Side-chain swaps in a nanobody against SdhE

The target was the FAD assembly factor SdhE from Pseudomonadota, a small protein that helps attach flavin to succinate dehydrogenase.

Target sequence: MTHDDRVKKLRFRAWRRGFRELDLLMGAFADQHLARLDDQGLDAFEALLGENDQDVYAWIIGQSEPPAPFRTEVFDLIRSFRFFARNALGEQGG

The binder was a 113-residue nanobody (VHH), numbered here sequentially rather than by an antibody scheme.

Starting design: QVQLVESGGGLVQPGRSLRLSCAASGYTLSDDWTAWYRQAPGKQRELVASINDDGNTAYADSVKGRFTISRDNGKNTVYLQMNSLKPEDTAVYYCNVPLPGYWGQGTQVTVSS

The predicted pose of the binder on its target:
């Protein structure tokens, strides 16, 4: 599988987790930035897609701490992206 | 060749301020995200603040309201203004361009009485 093909598949999955707020956040992040990640970064993003939606969302908004395997640079980028995308209102979103 | 050079660290008393600088060569910082990370002894490196290409900013909860990230595009330099410093802020502070993953060498900040 090429890097481009992997990115397309992960973008599709990111928009279709079934949790509205998380789909919007991770889907938009994937559309804008996923292609710039190396394979290790794609692995980290894919790992988050495989986790429980409520857990991932709670980590992103700071309600709980992610376990050590998920404390990655990609996770930090997603948290920053949440604020960049919602900066005018300073809120998480729906 | 990309080089990120941090400066402005030092020893200060609690409640005081410092301003860190990250000067870049071989890369235009305004084209991308820039972040400040810090690592205290025995702890995992943590994101402190980030600024994107549009100038939007994000902060860790522990520094929100006390630290400000900014960029001077004319000087190709990103800053971290650190006010109301606490002993818990003691760490090596690193400048980072997360995509594609450039790091500086770090600058030490020590906050103690």
């Amino acid at each position: 599988m090429t890097h481009d093909d992997r990115v397309k598949k992960l973008r599709f999955r990111a928009w279709r987790r079934g949790f509205r707020e998380l789909d919007l956040l991770m889907g938009a992040f994937a559309d804008q930035h996923l292609a710039r990640l190396d394979d290790q970064g794609l692995d980290a993003f894919e790992a988050l897609l495989g986790e429980n939606d409520q857990d991932v969302y709670a980590w992103i908004i700071g309600q709980s701490e992610p376990p050590a395997p998920f404390r990655t640079e990609v996770f930090d980028l997603i948290r920053s992206f949440r604020f960049f995308a919602r900066n005018a209102l300073g809120e998480q979103g729906g | 060749q990309v080089q990120l050079v941090e400066s402005g660290g030092g020893l200060v008393q609690p409640g005081r301020s410092l301003r860190l600088s990250c000067a870049a060569s071989g890369y235009t910082l305004s084209d991308d995200w820039t972040a400040w990370y810090r690592q205290a002894p025995g702890k995992q490196r943590e994101l402190v603040a980030s600024i994107n290409d549009d100038g939007n900013t994000a902060y860790a909860d522990s520094v929100k309201g006390r630290f400000t990230i900014s960029r001077d595009n004319g000087k190709n330099t990103v800053y971290l203004q650190m006010n109301s410093l606490k002993p818990e802020d003691t760490a090596v502070y690193y400048c980072n361009v997360p995509l594609p993953g450039y790091w500086g060498q770090g600058t030490q900040v020590t906050v103690s009485s």

The site was mostly helical, with a greasy stretch around target Leu77, Phe81, Phe83 and Phe84, and polar groups at His33, Arg36, Asp76 and Ser80. The nanobody met it with all three CDR loops and part of its framework. All structures were predicted, and every effect on binding was computed from them rather than measured. Each variant was built on, and compared with, the best design up to that point, called the reference.

The first variant combined S50V and N56M in CDR2 with L99F in CDR3. Binder Ser50 had hydrogen-bonded to target Ser80, and Asn56 had rested on Phe84. Leu99 had lain against target His33, Arg36 and Leu77, with a backbone hydrogen bond to Arg36. The variant was predicted to gain affinity and became the reference. Val50 traded the hydrogen bond for contact with target Phe84, and Met56 extended to Asn87. Phe99 lost the backbone bond but reached target Phe29 and Leu37, while framework Tyr37 and Trp103 settled against target Glu73. Covering more nonpolar surface probably helped, though no single swap could be credited.

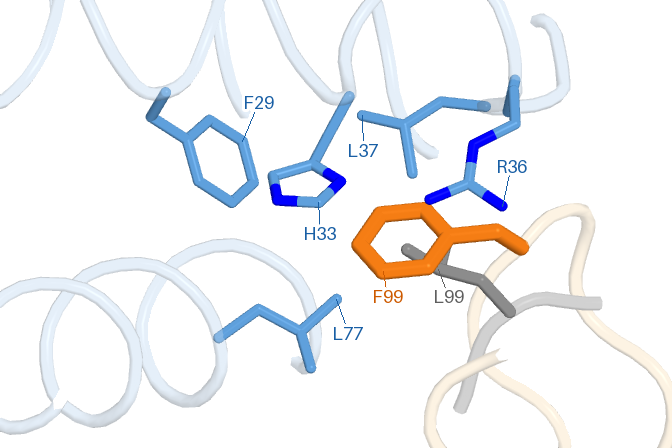
L99F beside target Phe29, His33, Arg36, Leu37 and Leu77, with the old side chain gray, the new one orange and the target's residues blue. Throughout, dashed lines are the polar contacts of just the one model drawn; the text goes by what most predictions agree on, which may be fewer bonds.

Next came A58M in CDR2, where the alanine had touched target Phe83 and Phe84. Judged against the reference, the modelled hold was firmer, and the swap was kept. Met58 retained both phenylalanines and added target Ser80, while framework Tyr37 and Gln44 picked up packing against target Asp76 and Arg71. A long, flexible, nonpolar side chain likely filled space that a methyl group had left open.

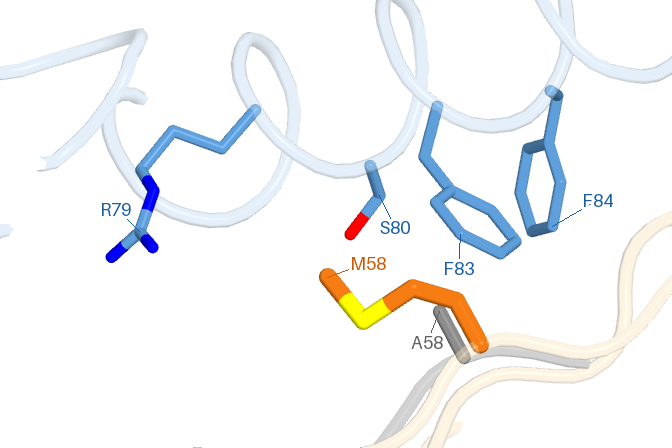
A58M with target Arg79, Ser80, Phe83 and Phe84.

D32W and W33H in CDR1 were then tried with F99W. Binder Asp32 had formed a salt bridge with target Arg36, Trp33 had spanned His33, Leu77, Ser80, Phe81 and Phe84, and Phe99 had occupied the patch around Phe29 and Leu37. The set was predicted to hurt binding badly, and no reliable complex emerged. Losing a charge pair, shrinking a central ring and enlarging the ring at 99 were all plausible causes.

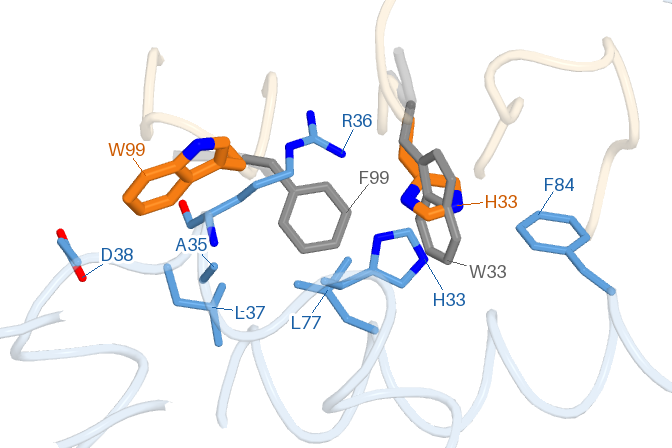
F99W and W33H laid onto the reference's pose, near target His33, Arg36, Leu37, Leu77 and Phe84.

N52D changed a CDR2 asparagine that lay against target Phe84. Once it was made, the binder was expected to grip far more loosely. Asp52 still touched Phe84, and the only contact lost was between binder Gln44 and target Arg71, which hardly explained so large a drop. The two side chains are nearly the same shape, so the cost may have come from partly burying a negative charge against an aromatic ring.

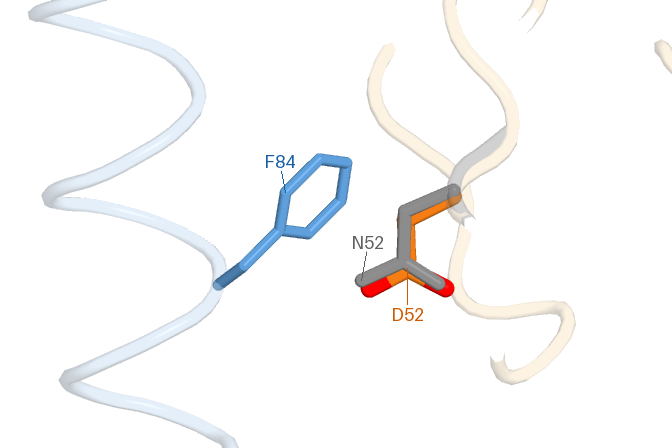
N52D beside target Phe84.

The following variant joined T34I to the reversions M56N and F99L. Thr34 in CDR1 had no steady target contact, Met56 by then covered target Phe84, Asn87 and Ala88, and Phe99 reached Phe29. Carrying these swaps, the binder was predicted to attach less firmly. Ile34 stayed off the target, Asn56 kept only Phe84, and Leu99 regained the backbone bond to Arg36 but fell short of Phe29. Binder Trp33 also lost target His33. The restored bond apparently did not make up for the smaller covered surface.

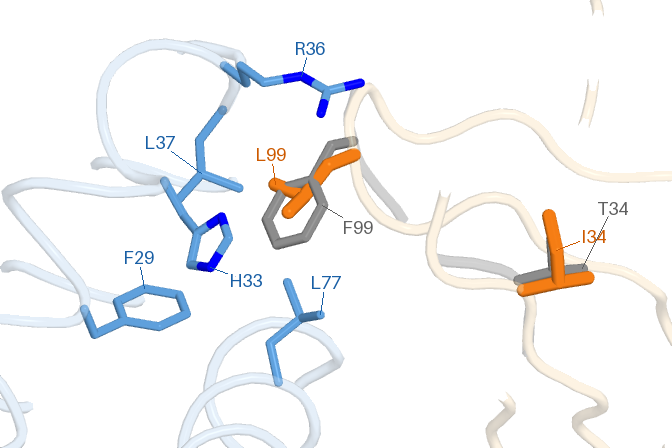
F99L and T34I, with target Phe29, His33, Arg36, Leu37 and Leu77.

V50I, D54E and G55P all fell in CDR2. Val50 had touched target Phe84, whereas Asp54 and Gly55 had made no lasting contact. The computed interface bound better, and this variant became the reference. Ile50 lay against target Ser80 instead of Phe84, binder Trp33 gave up Ser80, and Glu54 and Pro55 remained clear of the target. The contacts offered no clear explanation. Isoleucine may have fitted more snugly, or proline may have stiffened the loop in a useful shape.

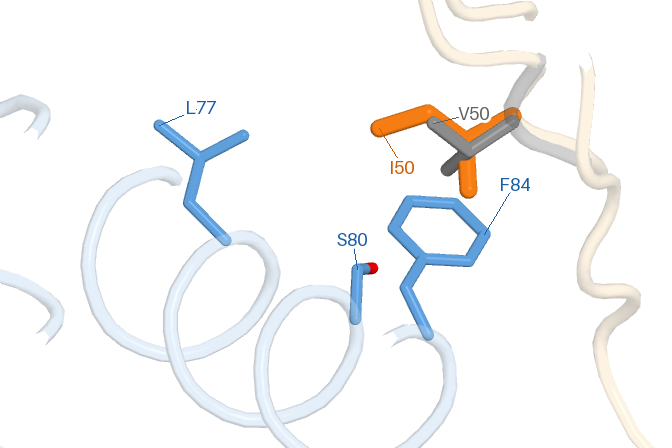
V50I among target Leu77, Ser80 and Phe84.

Y27N in CDR1 was combined with F99L and P100E in CDR3. Tyr27 had no regular contact, Phe99 covered its patch from target Phe29 to Leu77, and Pro100 only grazed Arg36 and Asp38. The variant was predicted to lose affinity. Glu100 made a salt bridge with target Arg36, but Leu99 missed Phe29 and Leu37, and Asn27 made no steady contact. Binder Trp33 lost target His33, and Met58 lost Phe84. An added charge pair, probably exposed to water, seemed a poor exchange for that packing.

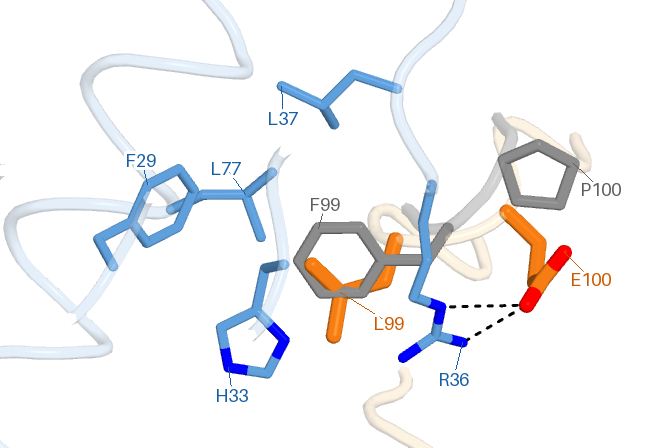
F99L and P100E, with target Phe29, His33, Arg36, Leu37 and Leu77.

Y27V, P98D and F99A came next. Tyr27 had stood apart from the target, while Pro98 and Phe99 had both pressed on target Leu77. Against the reference, the predicted hold was far looser, and the binder could not be placed with confidence. Putting a carboxylate beside a leucine while cutting the neighboring ring to a methyl group probably stripped CDR3 of its nonpolar footing, although the swaps were not separated.

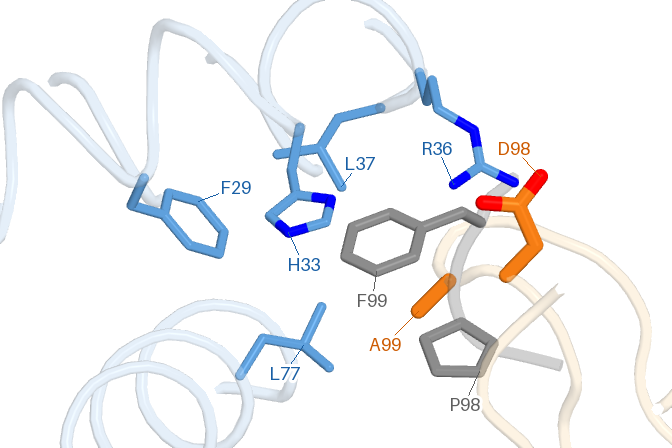
F99A and P98D overlaid on the reference's pose, with target Phe29, His33, Arg36, Leu37 and Leu77.

F99I altered only the ring that touched target Phe29, His33, Arg36, Leu37 and Leu77. In the prediction, it seemed to hurt binding. Ile99 kept all of these except Phe29 and made the backbone hydrogen bond to Arg36, and binder Tyr27 gained a hydrogen bond to the same arginine. This isolated the value of phenylalanine over another hydrophobic residue, and suggested that its flat shape and its reach to Phe29 were worth more than the new polar contacts.

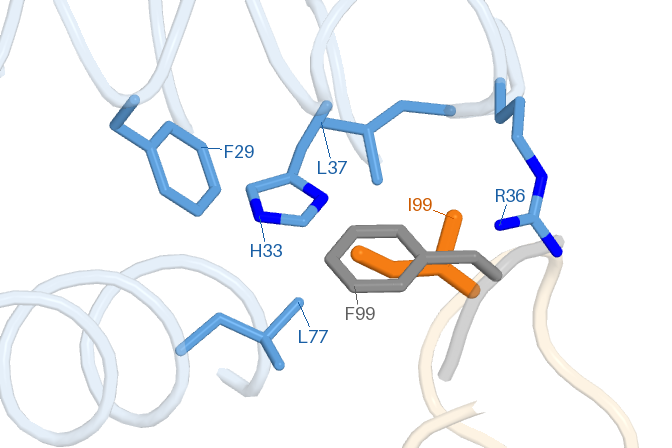
F99I facing target Phe29, His33, Arg36, Leu37 and Leu77.

F99G removed the side chain from that same patch. With this swap made, the binder was expected to grip much more loosely than the reference. Gly99 merely brushed target Arg36, Leu37, Asp38 and Leu77, though binder Trp33 regained Ser80. The drop was larger than with isoleucine, as would follow if the patch needed filling. Glycine may also have left the loop floppier.

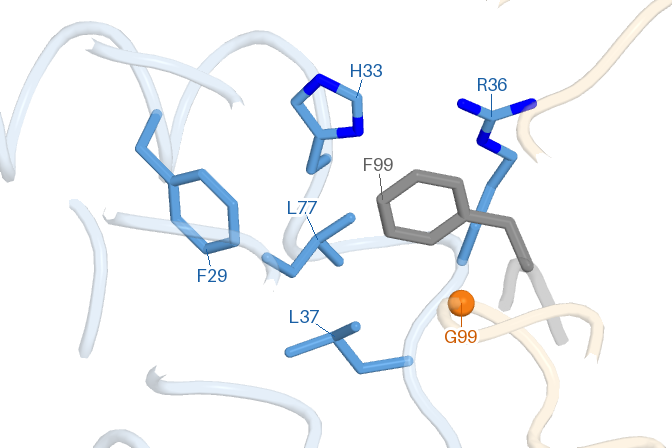
F99G, with target Phe29, His33, Arg36, Leu37 and Leu77.

D32G, N52F and F99Y touched all three loops. Asp32 had paired with target Arg36, Asn52 had sat on Phe84, and Phe99 had lain against Phe29 and its neighbors. Carrying them, the binder was predicted to attach far less firmly, and it found no dependable pose. The missing salt bridge, crowding at 52 or a hydroxyl pushed into a greasy patch could each have contributed, so tyrosine itself could not be judged.

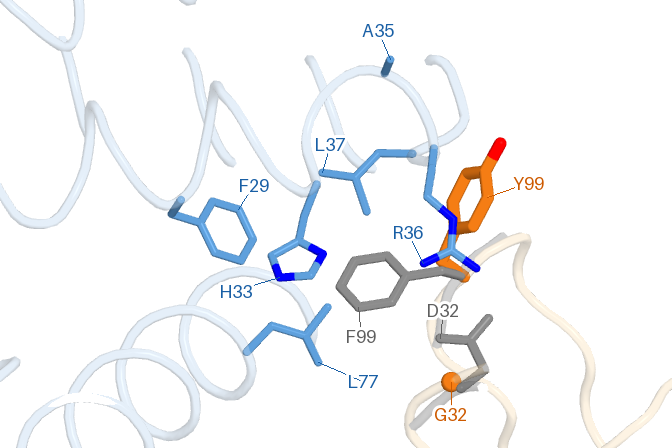
F99Y and D32G placed on the reference's pose, near target Phe29, His33, Arg36, Leu37 and Leu77.

T34I and M56N were then paired with F99I. Thr34 had been away from the interface, Met56 had covered target Phe84, Asn87 and Ala88, and Phe99 had touched Phe29 and Leu37 among others. The modelled interface bound far worse. Asn56 kept only Phe84, Ile99 held only His33, Arg36 and Leu77, and binder Trp33 picked up target Ser80. Since F99I alone had cost less, the other swaps probably added to the loss, whether through the shorter reach at 56 or an indirect effect of Ile34, which still made no steady contact.

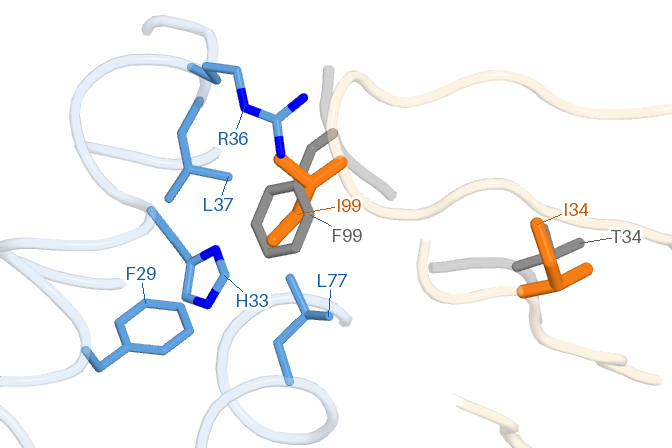
F99I and T34I, shown with target Phe29, His33, Arg36, Leu37 and Leu77.

Another variant carried Y27R, F99V and P100Q. Of the old residues, Tyr27 had no stable contact, Phe99 spanned the patch beside target Arg36, and Pro100 skimmed Arg36 and Asp38. It was predicted to lose a great deal of affinity. Arg27 brought a positive charge close to target Arg36, Val99 touched only Arg36 and Leu77, and Gln100 stayed as marginal as the proline. Repulsion and an underfilled patch were the likely causes.

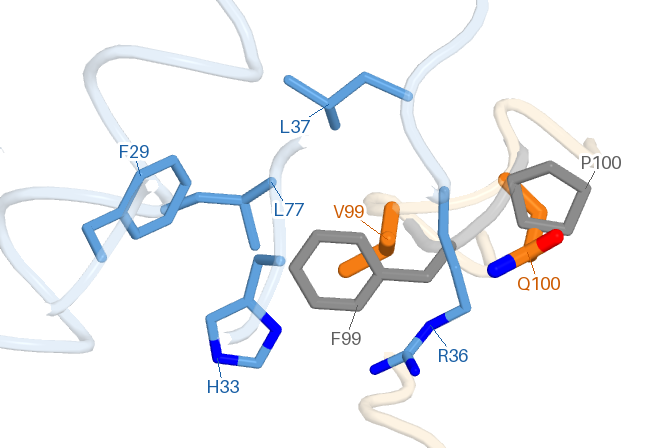
F99V and P100Q, with target Phe29, His33, Arg36, Leu37 and Leu77.

N52A and T57P in CDR2 were tried with F99L. Asn52 had rested on target Phe84, Thr57 had lightly touched Phe83 and Phe84, and Phe99 had extended to Phe29. Compared with the reference, the computed hold was much looser. Ala52 and Pro57 kept their predecessors' contacts, and Leu99 again traded Phe29 for the backbone bond to Arg36. Binder Met56, however, left target Phe84, Asn87 and Ala88 for Phe83, and Glu54 moved onto Phe84. This suggested that CDR2 had shifted, perhaps because of the proline or the missing amide at 52.

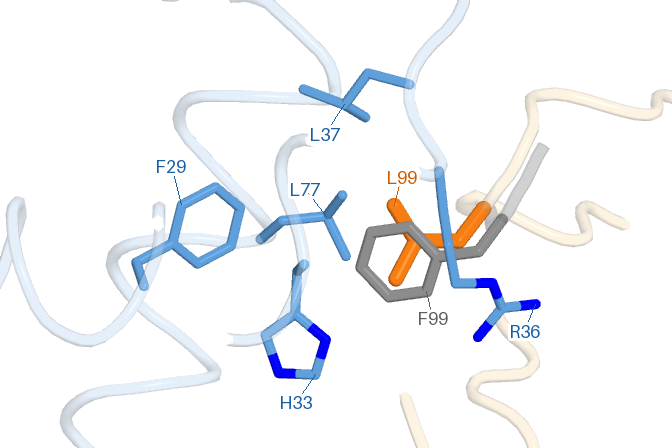
F99L against target Phe29, His33, Arg36, Leu37 and Leu77.

Y27H, N52H and P98I followed. Tyr27 had not engaged the target, Asn52 had met target Phe84, and Pro98 had met Leu77. The combination was predicted to hurt binding severely and gave no trustworthy complex. Histidine may have been too bulky at 52, or CDR3 may have needed the proline's rigid backbone, but there were no contacts from which to tell.

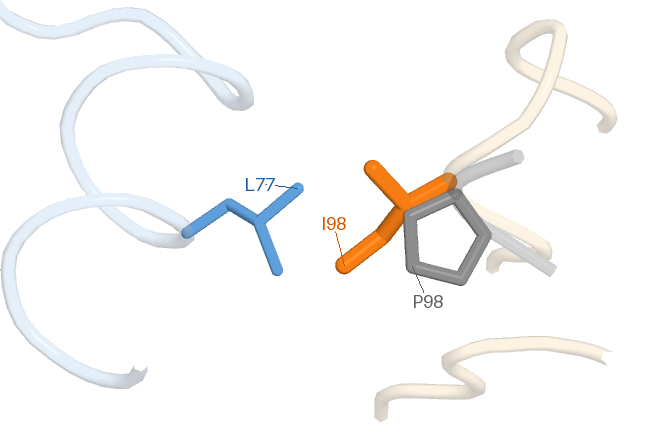
P98I beside target Leu77.

N52S shortened the side chain lying on target Phe84. Once it was made, the binder was expected to grip more loosely. Ser52 still touched Phe84, so the contacts did not explain the loss. Serine cost less than aspartate had, consistent with a position that disliked charge and also benefited from asparagine's particular size and amide, possibly for shaping the loop.

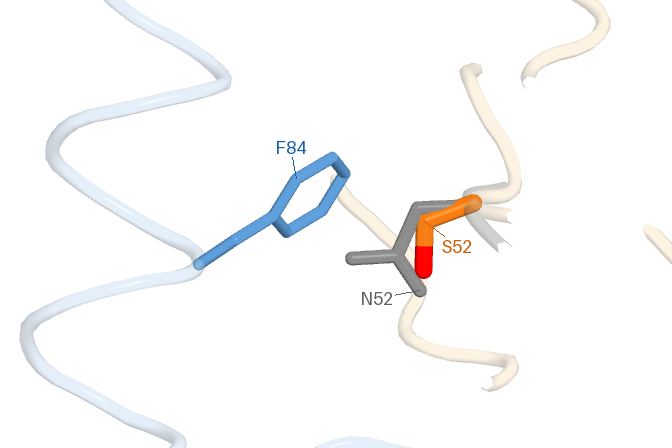
N52S next to target Phe84.

W33R replaced the CDR1 tryptophan that lay across target His33, Leu77, Phe81 and Phe84. Carrying it, the binder was predicted to attach far less firmly, with no credible pose. Because the swap came alone, it showed how much the modelled complex depended on this position. Arginine is large, but its charged, flexible chain probably could not replace a broad ring on so hydrophobic a surface.

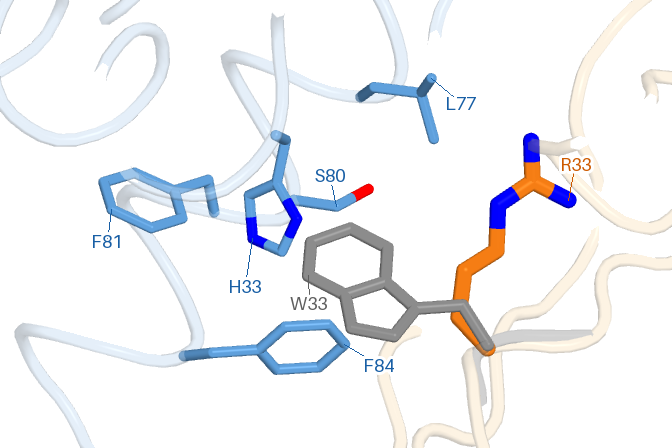
W33R superimposed on the reference's pose, with target His33, Leu77, Ser80, Phe81 and Phe84.

D32W, M56H and F99D were made together. Asp32 had bridged to target Arg36, Met56 had lain along Phe84, Asn87 and Ala88, and Phe99 had sat against Phe29, Leu37 and Leu77. The predicted interface bound far worse, and the binder's position was left uncertain. Removing the charge from Arg36's partner while putting one into a nonpolar patch was a likely cause, though the share of each swap was unknown.

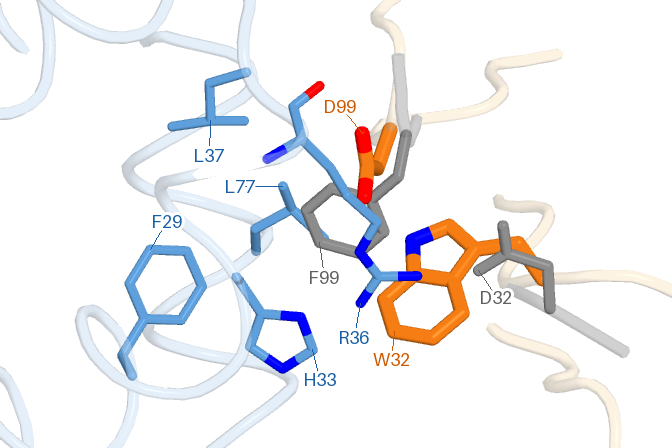
F99D and D32W, with target Phe29, His33, Arg36, Leu37 and Leu77.

The best design overall was the reference set by V50I, D54E and G55P. It differed from the start by S50I, D54E, G55P, N56M, A58M and L99F, had a confidently modelled interface, and was predicted to bind far better.

Final design: QVQLVESGGGLVQPGRSLRLSCAASGYTLSDDWTAWYRQAPGKQRELVAIINDEPMTMYADSVKGRFTISRDNGKNTVYLQMNSLKPEDTAVYYCNVPFPGYWGQGTQVTVSS

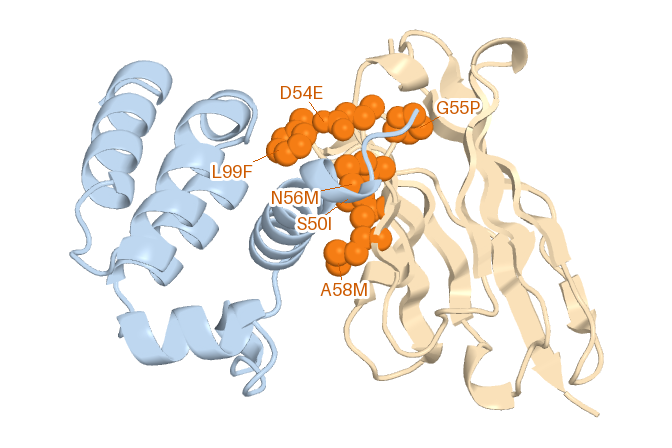
The whole final complex, with the target pale blue, the binder pale orange and the side chains that differ from the start as orange spheres.

The predictions favored a binder that covered this target's nonpolar surface, anchored by tryptophan at 33 over target Leu77, Phe81 and Phe84, and by phenylalanine at 99 reaching Phe29 and Leu37. Along the target helix from Ser80 to Ala88, they favored methionine at 58 and neutral asparagine at 52. Isoleucine at 50, glutamate at 54, proline at 55 and methionine at 56 belonged to the best design but were never tested alone. The best design also retained binder Pro98 on target Leu77, Asp32 paired with Arg36, and a framework edge in which Tyr37 hydrogen-bonded to target Asp76 and Arg45 paired with Glu73.

The predictions argued against arginine at 33, aspartate or serine at 52, and smaller side chains at 99, even where new hydrogen bonds or a salt bridge came with them. On the weaker evidence of combined swaps, they also discouraged larger rings at 99, replacing Asp32 or Pro98, and placing a positive charge near target Arg36.